Tuning a minibinder against a ferredoxin-type domain

Target, a 4Fe-4S ferredoxin-type domain-containing protein: MKVLELSGGFEVKVLWDRCKGCGYCIDICPRDVLDFSDALNRRGYHPPFAKHPQRCVGCRLCEVICPDFAIYIEERPGTENP

Starting binder, 73 residues: GPFSYKDFDSPLEQLSYVIMLYLRGKDADKDEIREVLRENVEAGYEEDLRRLARKMAKIDPELARLIREVLAQ

Predicted structure:
């Protein structure tokens, strides 16, 4: 795909201020997609971001493990062929 | 140790931790997960657990069934 979108299939979405910075999503990700942000949210934690978004395969492990329901995966509307 | 227990702000966070260990293929104990699930029910997190079971069904159906089993007691 166009490098601009970085990923043809999936986007990591973070509800910034719901996160408590536990790091479980980073630890569980089998593709090394996530890392802690440098910025603090309103609660004083560093939420995750997709450091390597192109590695995401949409397994949703990060989504199901988050105790704050602060991270989820959206499938991008792509140019997939049937 | 006592420091690890002080790091959990809620039974739901504790549950996420033990589920994470299970999903990473560590020597996780389903009986331990069941116990923590029960603590979450008693703490009033049933709705969060129903949501978790729904999402888990596509990832680990056996674990999703375990969650539903505890909710049904």
């Amino acid at each position: 795909m166009k490098v601009l979108e970085l990923s043809g299939g999936f986007e990591v979405k973070v509800l910034w201020d719901r996160c408590k910075g536990c790091g479980y999503c980073i630890d569980i990700c089998p593709r090394d997609v996530l890392d802690f942000s440098d910025a603090l949210n309103r609660r004083g934690y560093h939420p995750p971001f997709a450091k390597h978004p192109q590695r995401c395969v949409g397994c949703r492990l990060c989504e199901v493990i988050c105790p704050d329901f602060a991270i989820y995966i959206e499938e991008r509307p792509g140019t997939e062929n049937p | 140790g006592p420091f690890s227990y002080k790091d959990f702000d809620s039974p739901l966070e504790q549950l996420s931790y033990v589920i994470m260990l299970y999903l990473r293929g560590k020597d996780a104990d389903k009986d331990e997960i069941r116990e923590v699930l029960r603590e979450n029910v008693e703490a009033g997190y049933e709705e969060d657990l129903r949501r978790l079971a729904r999402k888990m069904a596509k990832i680990d159906p056996e674990l999703a069934r375990l969650i539903r089993e505890v909710l049904a007691q």

The site on the target includes helical residues Tyr24, Asp27, Ile28, Leu61, Glu63, Val64 and Ile65, and loop residues Arg60, Pro67 and Phe69. The binder meets it with its first and third helices. All structures and binding changes here come from computer modelling, and none is measured. Each step makes substitutions in the binder and compares the result with the current lead, the best design so far.

Step 1 combines D9E, R24K, R51E and K55A. The binder's loop residue Asp9 grazes target Lys20 and Tyr45, while its Arg24 hydrogen-bonds to the target's Asp27 backbone and rests on Ile28. Binder Arg51 lies on target Phe69, and Lys55 forms a salt bridge with target Glu63. Does this set impair binding?

Prediction: Yes, severely, and the starting design stays. The model cannot place the variant reliably. Losing the Glu63 salt bridge may contribute, but no substitution can be singled out.

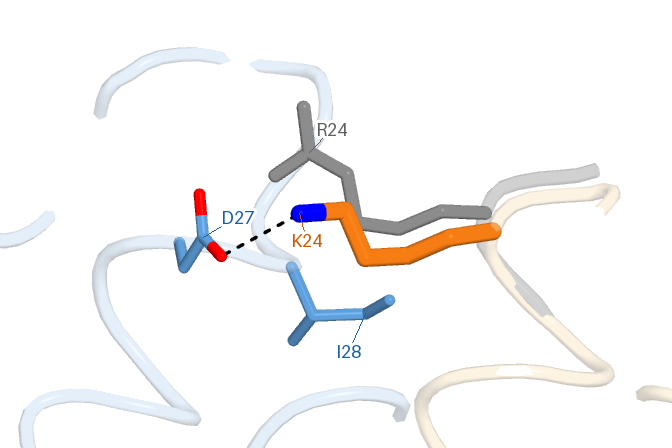
R24K beside target Asp27 and Ile28, with the old side chain gray, the new one orange and target residues blue. These views use one predicted model apiece and draw its polar contacts as dashes; the description keeps to bonds found in a majority of the models.

Step 2 makes M20A and L23Q in the first helix. Met20 lies against target Tyr24, Ile28 and Ile65, and Leu23 brushes target Ile28, Leu61 and Ile65. Which way does affinity shift?

Prediction: Sharply downward, with no dependable pose. Shrinking one side chain and making the other polar probably leaves this hydrophobic patch poorly covered.

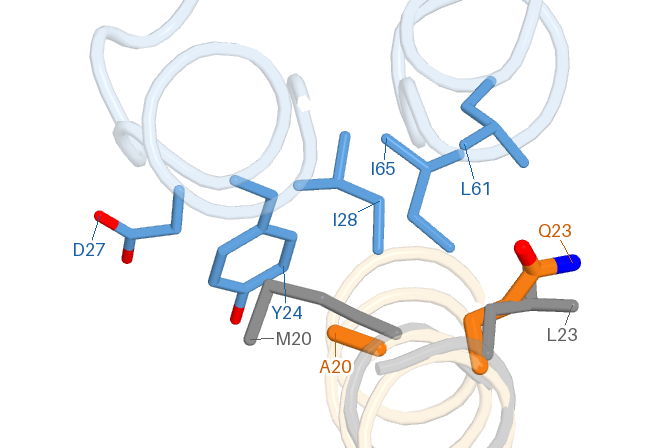
M20A and L23Q overlaid on the earlier pose, with target Tyr24, Ile28, Leu61 and Ile65.

Step 3 tries M20L alone, at the same spot among target Tyr24, Ile28 and Ile65. Does it outperform the current lead?

Prediction: Yes, and it becomes the lead. Leu20 keeps those contacts and reaches target Asp27, which also gains a salt bridge to binder Arg24. Leucine is less flexible than methionine and may settle into the patch at lower cost.

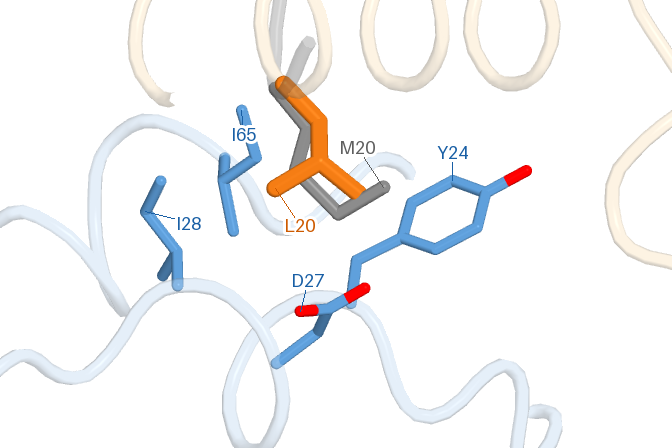
M20L among target Tyr24, Asp27, Ile28 and Ile65.

Step 4 pairs L23M with L52Y. Leu23 lightly touches target Ile28 and Leu61, while Leu52, in the third helix, sits against target Val64. In which direction, if any, does binding change?

Prediction: Upward, and both substitutions carry forward. Met23 skims the same residues, and Tyr52 skims target Val64, Ile65 and Phe69. Binder Leu12 and Ser16 gain packing on target Pro67 and Ile65 respectively, although Lys55 loses its salt bridge. The new side chains' faint contacts do not explain the gain.

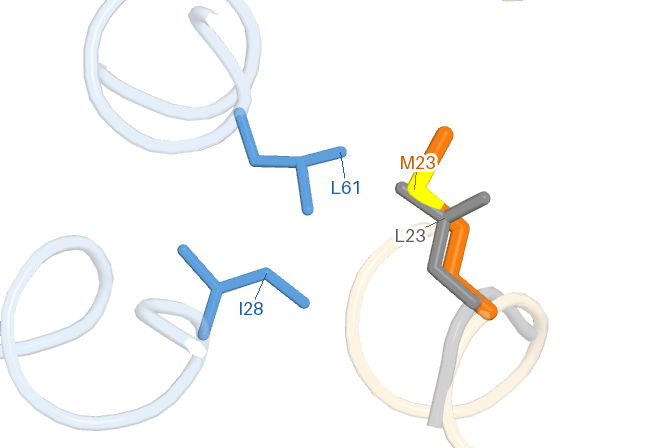
L23M near target Ile28 and Leu61.

Step 5 makes F8T, K55R, M56F and K58Y. Loop residue Phe8 grazes target Tyr24. In the third helix, Lys55 lies along target Glu63, Val64 and Phe69, Met56 meets target Val64, and Lys58 pairs with target Glu63 near Arg60. Does this variant enhance binding?

Prediction: No, it reduces binding. Arg55 adds a hydrogen bond to the target's Glu63 backbone and Phe56 still meets Val64, but Thr8 and Tyr58 find no lasting partner. Binder Leu12 comes away from target Pro67 and Phe69, and Glu13 loses a hydrogen bond to target Tyr24. These losses may outweigh the new bond.

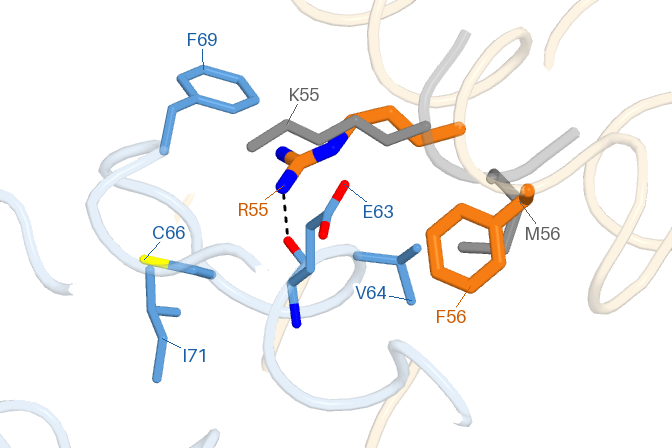
K55R and M56F with target Glu63, Val64 and Phe69.

Step 6 brings Y17L and R51L. Tyr17 rests on target Tyr24, and Arg51 rests on target Phe69, close to the target's like-charged Arg18. If the current lead acquires both, which way does binding move?

Prediction: Far downward, most likely, and no reliable pose emerges. Leucine may be a poor replacement for the aromatic contact with Tyr24, or may not suit position 51.

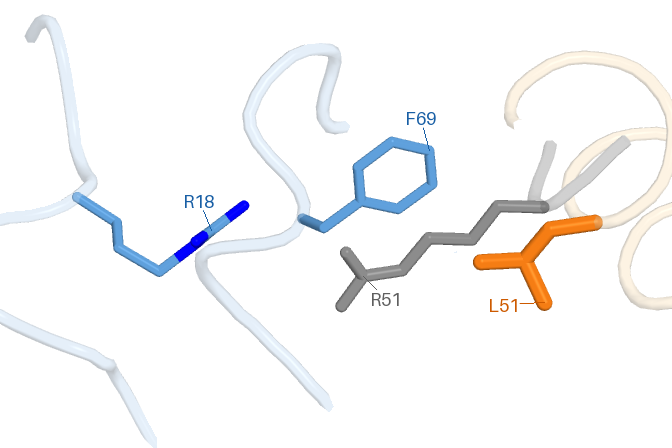
R51L near target Arg18 and Phe69.

Step 7 is I19W, at a first-helix position that presses on target Ile65. Does it impair binding?

Prediction: Yes, severely. The model finds no convincing arrangement, which suggests that tryptophan's large ring system does not fit the space isoleucine fills.

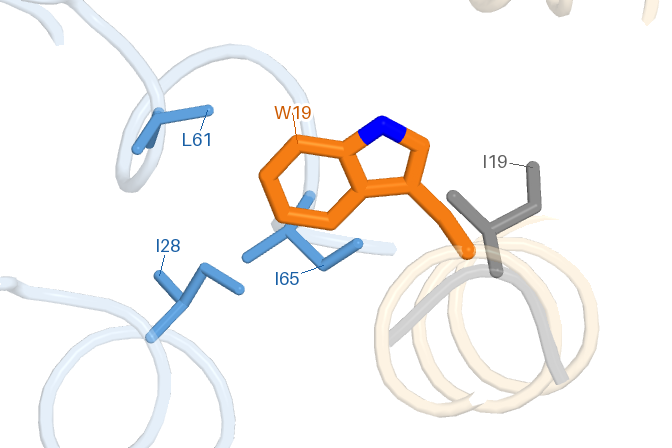
I19W overlaid on the earlier pose, with target Ile28, Leu61 and Ile65.

Step 8 makes R51E alone, reversing the charge of the residue that lies on target Phe69 near Arg18. Which way does affinity shift?

Prediction: Neither way to any clear degree, so the lead stays. Glu51 still lies on Phe69, and the like-charge pairing disappears. Both side chains offer a carbon stem to the ring, which may matter more than their charge.

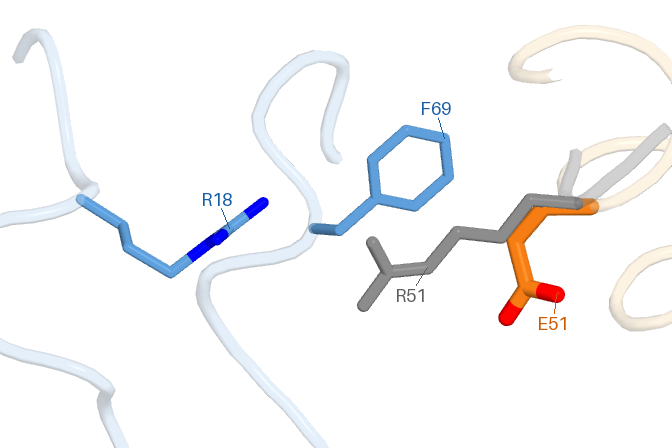
R51E beside target Arg18 and Phe69.

Step 9 combines L12V, E13R and Y52L. Leu12 covers target Pro67 and Phe69, Glu13 hydrogen-bonds to target Tyr24 and packs against it and Pro67, and Tyr52 skims target Val64, Ile65 and Phe69. Does this variant outperform the current lead?

Prediction: No, it falls far short and has no trustworthy pose. Valine may lack the reach needed at 12, and arginine reverses the charge at 13, but their effects cannot be separated from that of Y52L.

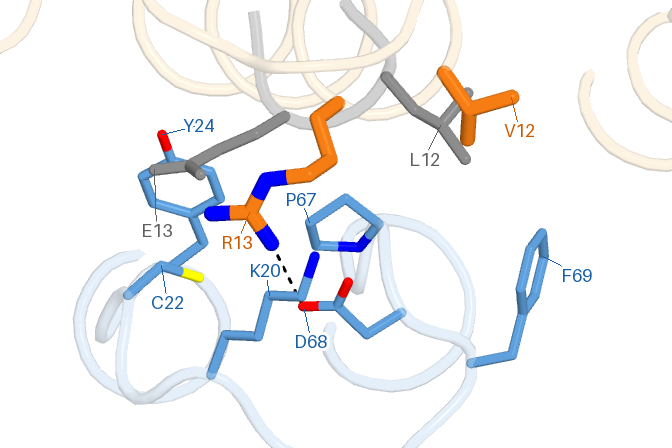
E13R and L12V with target Lys20, Tyr24, Pro67 and Phe69.

Step 10 tries L12M alone, where leucine covers target Pro67 and Phe69. In which direction, if any, does binding change?

Prediction: There is no clear change, and the substitution is not kept. Met12 holds Phe69 but releases Pro67, while binder Arg24 slips off target Ile28. A long hydrophobic side chain reaching Phe69 seems sufficient here.

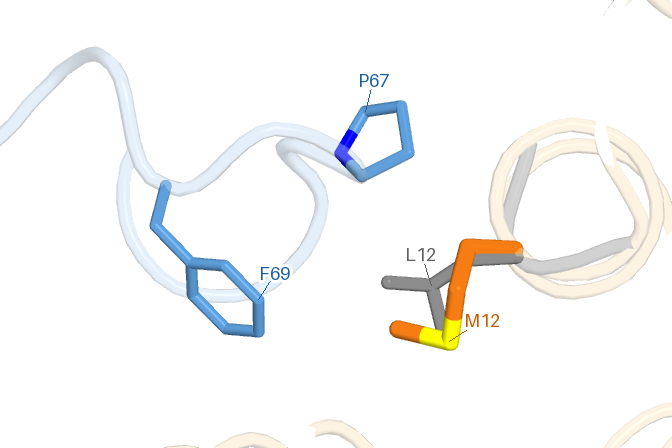
L12M next to target Pro67 and Phe69.

Step 11 pairs E13M with D48N. Glu13 contacts target Tyr24 and Pro67, and Asp48, in the third helix, lies against target Phe69. Does the pair enhance binding?

Prediction: No, it greatly reduces binding, leaving the pose uncertain. Each substitution removes a negative charge, and methionine cannot replace the hydrogen bond to Tyr24. Either could be responsible.

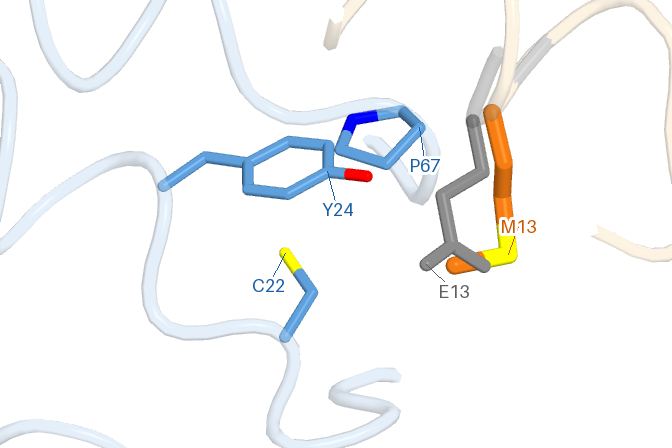
E13M near target Cys22, Tyr24 and Pro67.

Step 12 is D9F. In the current lead, this loop aspartate forms a salt bridge with target Lys20. With phenylalanine there, which way does binding move?

Prediction: Far downward, most likely. Phe9 makes no persistent contact. Binder Glu13 turns to target Lys20 and abandons Tyr24, and Leu12 leaves target Phe69. Asp9 appears to help hold this end of the interface in position.

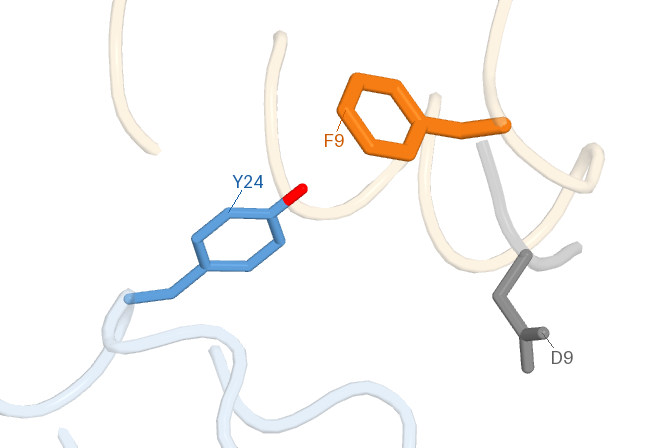
D9F near target Tyr24, with the earlier binder overlaid on the new pose.

Step 13 combines D9E, D48N and Y52L. Asp9 pairs with target Lys20, Asp48 meets target Phe69, and Tyr52 skims target Val64, Ile65 and Phe69. Do these substitutions impair binding?

Prediction: Yes, severely, with no settled pose. D9E and D48N look conservative, yet side-chain length at 9 or charge at 48 may matter. None of the three is tested alone, so the cause stays open.

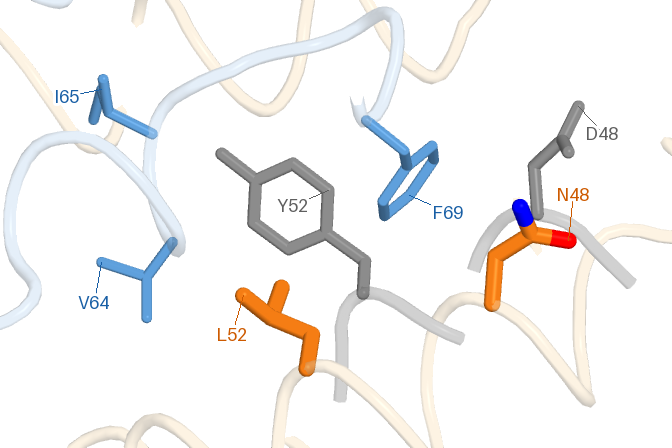
Y52L and D48N with target Val64, Ile65 and Phe69.

Step 14 makes E13D, shortening the side chain that hydrogen-bonds to target Tyr24 and lies on Pro67. Which way does affinity shift?

Prediction: Neither way appreciably, and Glu13 stays. Asp13 gives up those contacts for a salt bridge with target Lys20, though it sits near the target's like-charged Asp68. Binder Phe8 gains packing on target Lys20 and Cys22. The new contacts plausibly offset the lost ones.

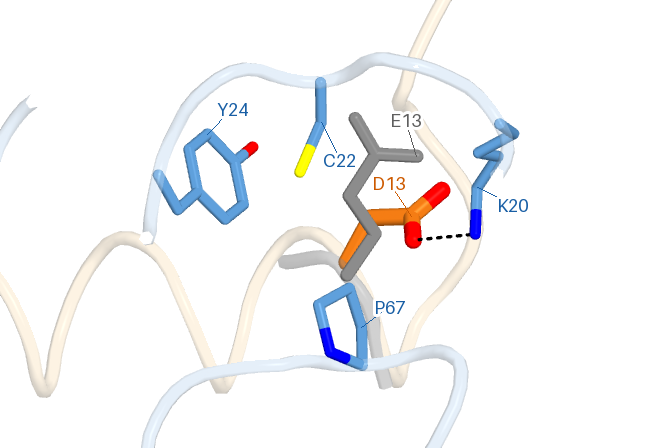
E13D with target Lys20, Cys22, Tyr24 and Pro67.

Step 15 makes E13F, S16V, D48L and R51I. Glu13 and Ser16 both contact target Tyr24 and Pro67, and Ser16 also packs against target Ile65 and hydrogen-bonds to its backbone. Asp48 and Arg51 meet target Phe69. Does this variant outperform the current lead?

Prediction: No, it underperforms by a wide margin and cannot be placed reliably. All four positions turn hydrophobic, which removes hydrogen-bonding groups and may leave the Ile65 backbone without a partner.

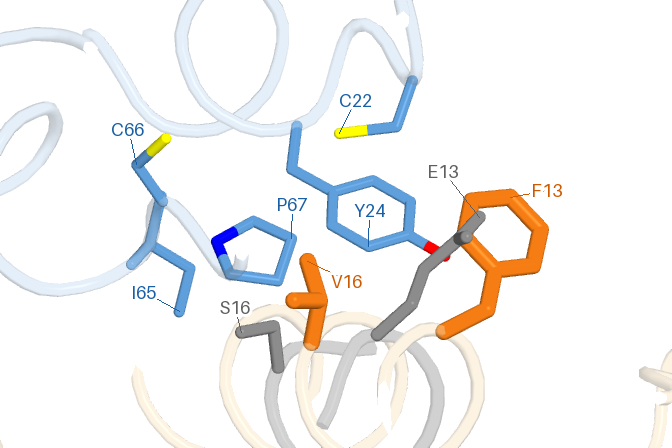
S16V and E13F overlaid on the earlier pose, with target Tyr24, Ile65 and Pro67.

Step 16 is R24M. The binder's Arg24 forms a salt bridge with target Asp27 and rests on Ile28. In which direction, if any, does binding change?

Prediction: Steeply downward. Met24 only brushes Asp27, and binder Glu13 loses its hydrogen bond to target Tyr24. Methionine offers length without charge, so the missing salt bridge is the likely cause.

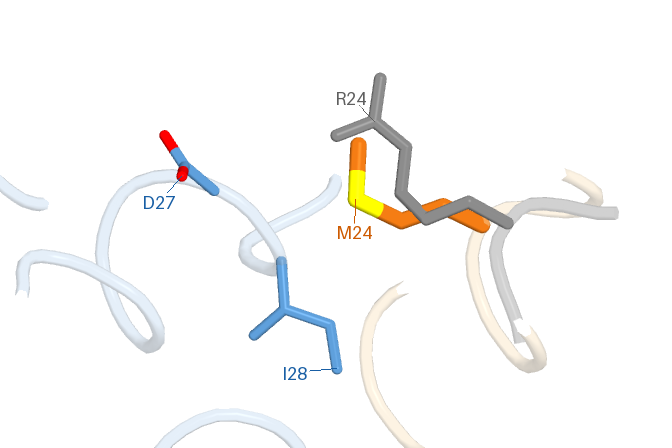
R24M beside target Asp27 and Ile28.

Step 17 pairs I19R with I59V. Ile19 presses on target Ile65, and Ile59, in the third helix, meets target Leu61 and Val64. Does the pair enhance binding?

Prediction: No, binding drops greatly and the pose is unresolved. The likelier culprit is Arg19, which brings bulk and charge to a hydrophobic spot that also fails to accommodate tryptophan.

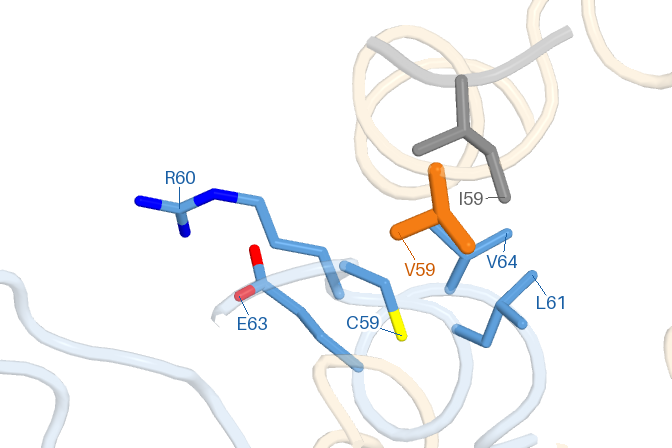
I59V overlaid on the earlier pose, with target Arg60, Leu61 and Val64.

Step 18 combines K30L, R51E, K58R and I59V. Lys30, in the second helix, has no regular target contact, and Arg51 lies on target Phe69 near Arg18. Lys58 pairs with target Glu63 near Arg60, and Ile59 meets target Leu61 and Val64. If the current lead acquires all four, which way does binding move?

Prediction: Upward, most likely, and all four carry forward. Arg58 loses the salt bridge but packs against target Arg60 despite their shared charge, and Val59 meets Arg60 and Val64. Glu51 stays on Phe69, and Leu30 remains clear of the target. Closer packing around Arg60 may help, though the credit belongs to the set.

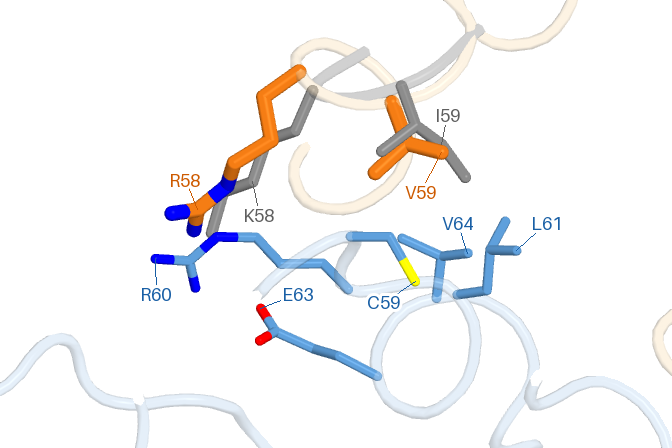
I59V and K58R with target Arg60, Leu61, Glu63 and Val64.

Step 19 makes L12M, R24K and Y52L. Leu12 covers target Pro67 and Phe69, Arg24 pairs with target Asp27, and Tyr52 now rests on target Phe69. Does this set impair binding?

Prediction: No, it improves binding and becomes the lead. Met12 holds Phe69, Lys24 keeps the salt bridge and packs on target Ile28, and Leu52 reaches both Val64 and Phe69. These modest packing gains may add up. R24K and Y52L also appear in variants that fare badly, so those losses probably arise from their companions or surroundings.

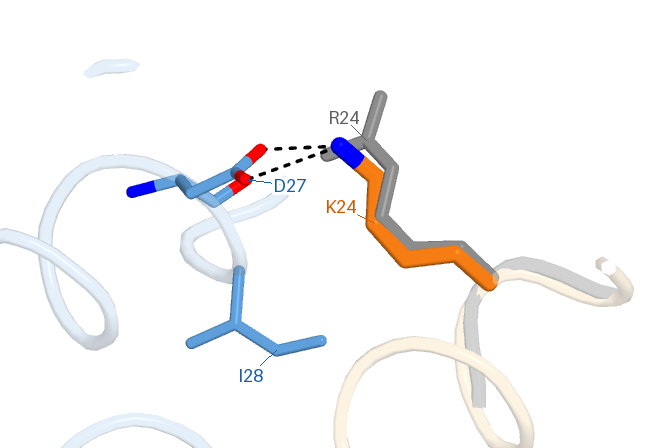
R24K beside target Asp27 and Ile28.

The best design overall comes from step 19 and is predicted to bind far better than the start, with a confidently modelled interface. It carries L12M, M20L, L23M, R24K, K30L, R51E, K58R and I59V, with position 52 back to leucine.

Final binder: GPFSYKDFDSPMEQLSYVILLYMKGKDADLDEIREVLRENVEAGYEEDLRELARKMARVDPELARLIREVLAQ

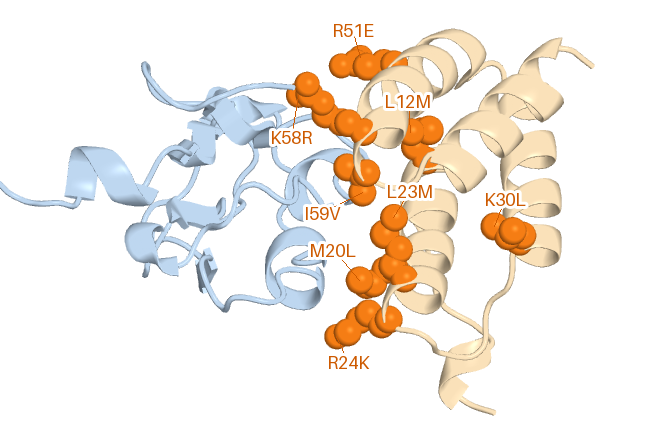
The final complex, with the target pale blue, the binder pale orange and side chains that differ from the start as orange spheres.

The predictions favor a first helix that covers the target's Tyr24, Ile28 and Ile65 with moderately sized hydrophobic side chains, notably Ile19 and Leu20. Around these they favor a positive charge at binder position 24 for target Asp27, leucine or methionine at 12 for target Phe69, aspartate at 9 and an acid at 13. Binder Ser16, bonded to the target's Ile65 backbone, and Tyr17, on target Tyr24, are worth keeping, although neither is changed alone.

In the third helix, the favored design sets Leu52, Met56 and Val59 against target Val64, pairs Lys55 with target Glu63 and lays Arg58 on target Arg60. Asp48 and either glutamate or arginine at 51 border target Phe69. The predictions argue against bulk at 19, an uncharged residue at 24 and an aromatic at 9. Less certainly, they also disfavor shrinking 20 and replacing the polar contacts with hydrophobic ones.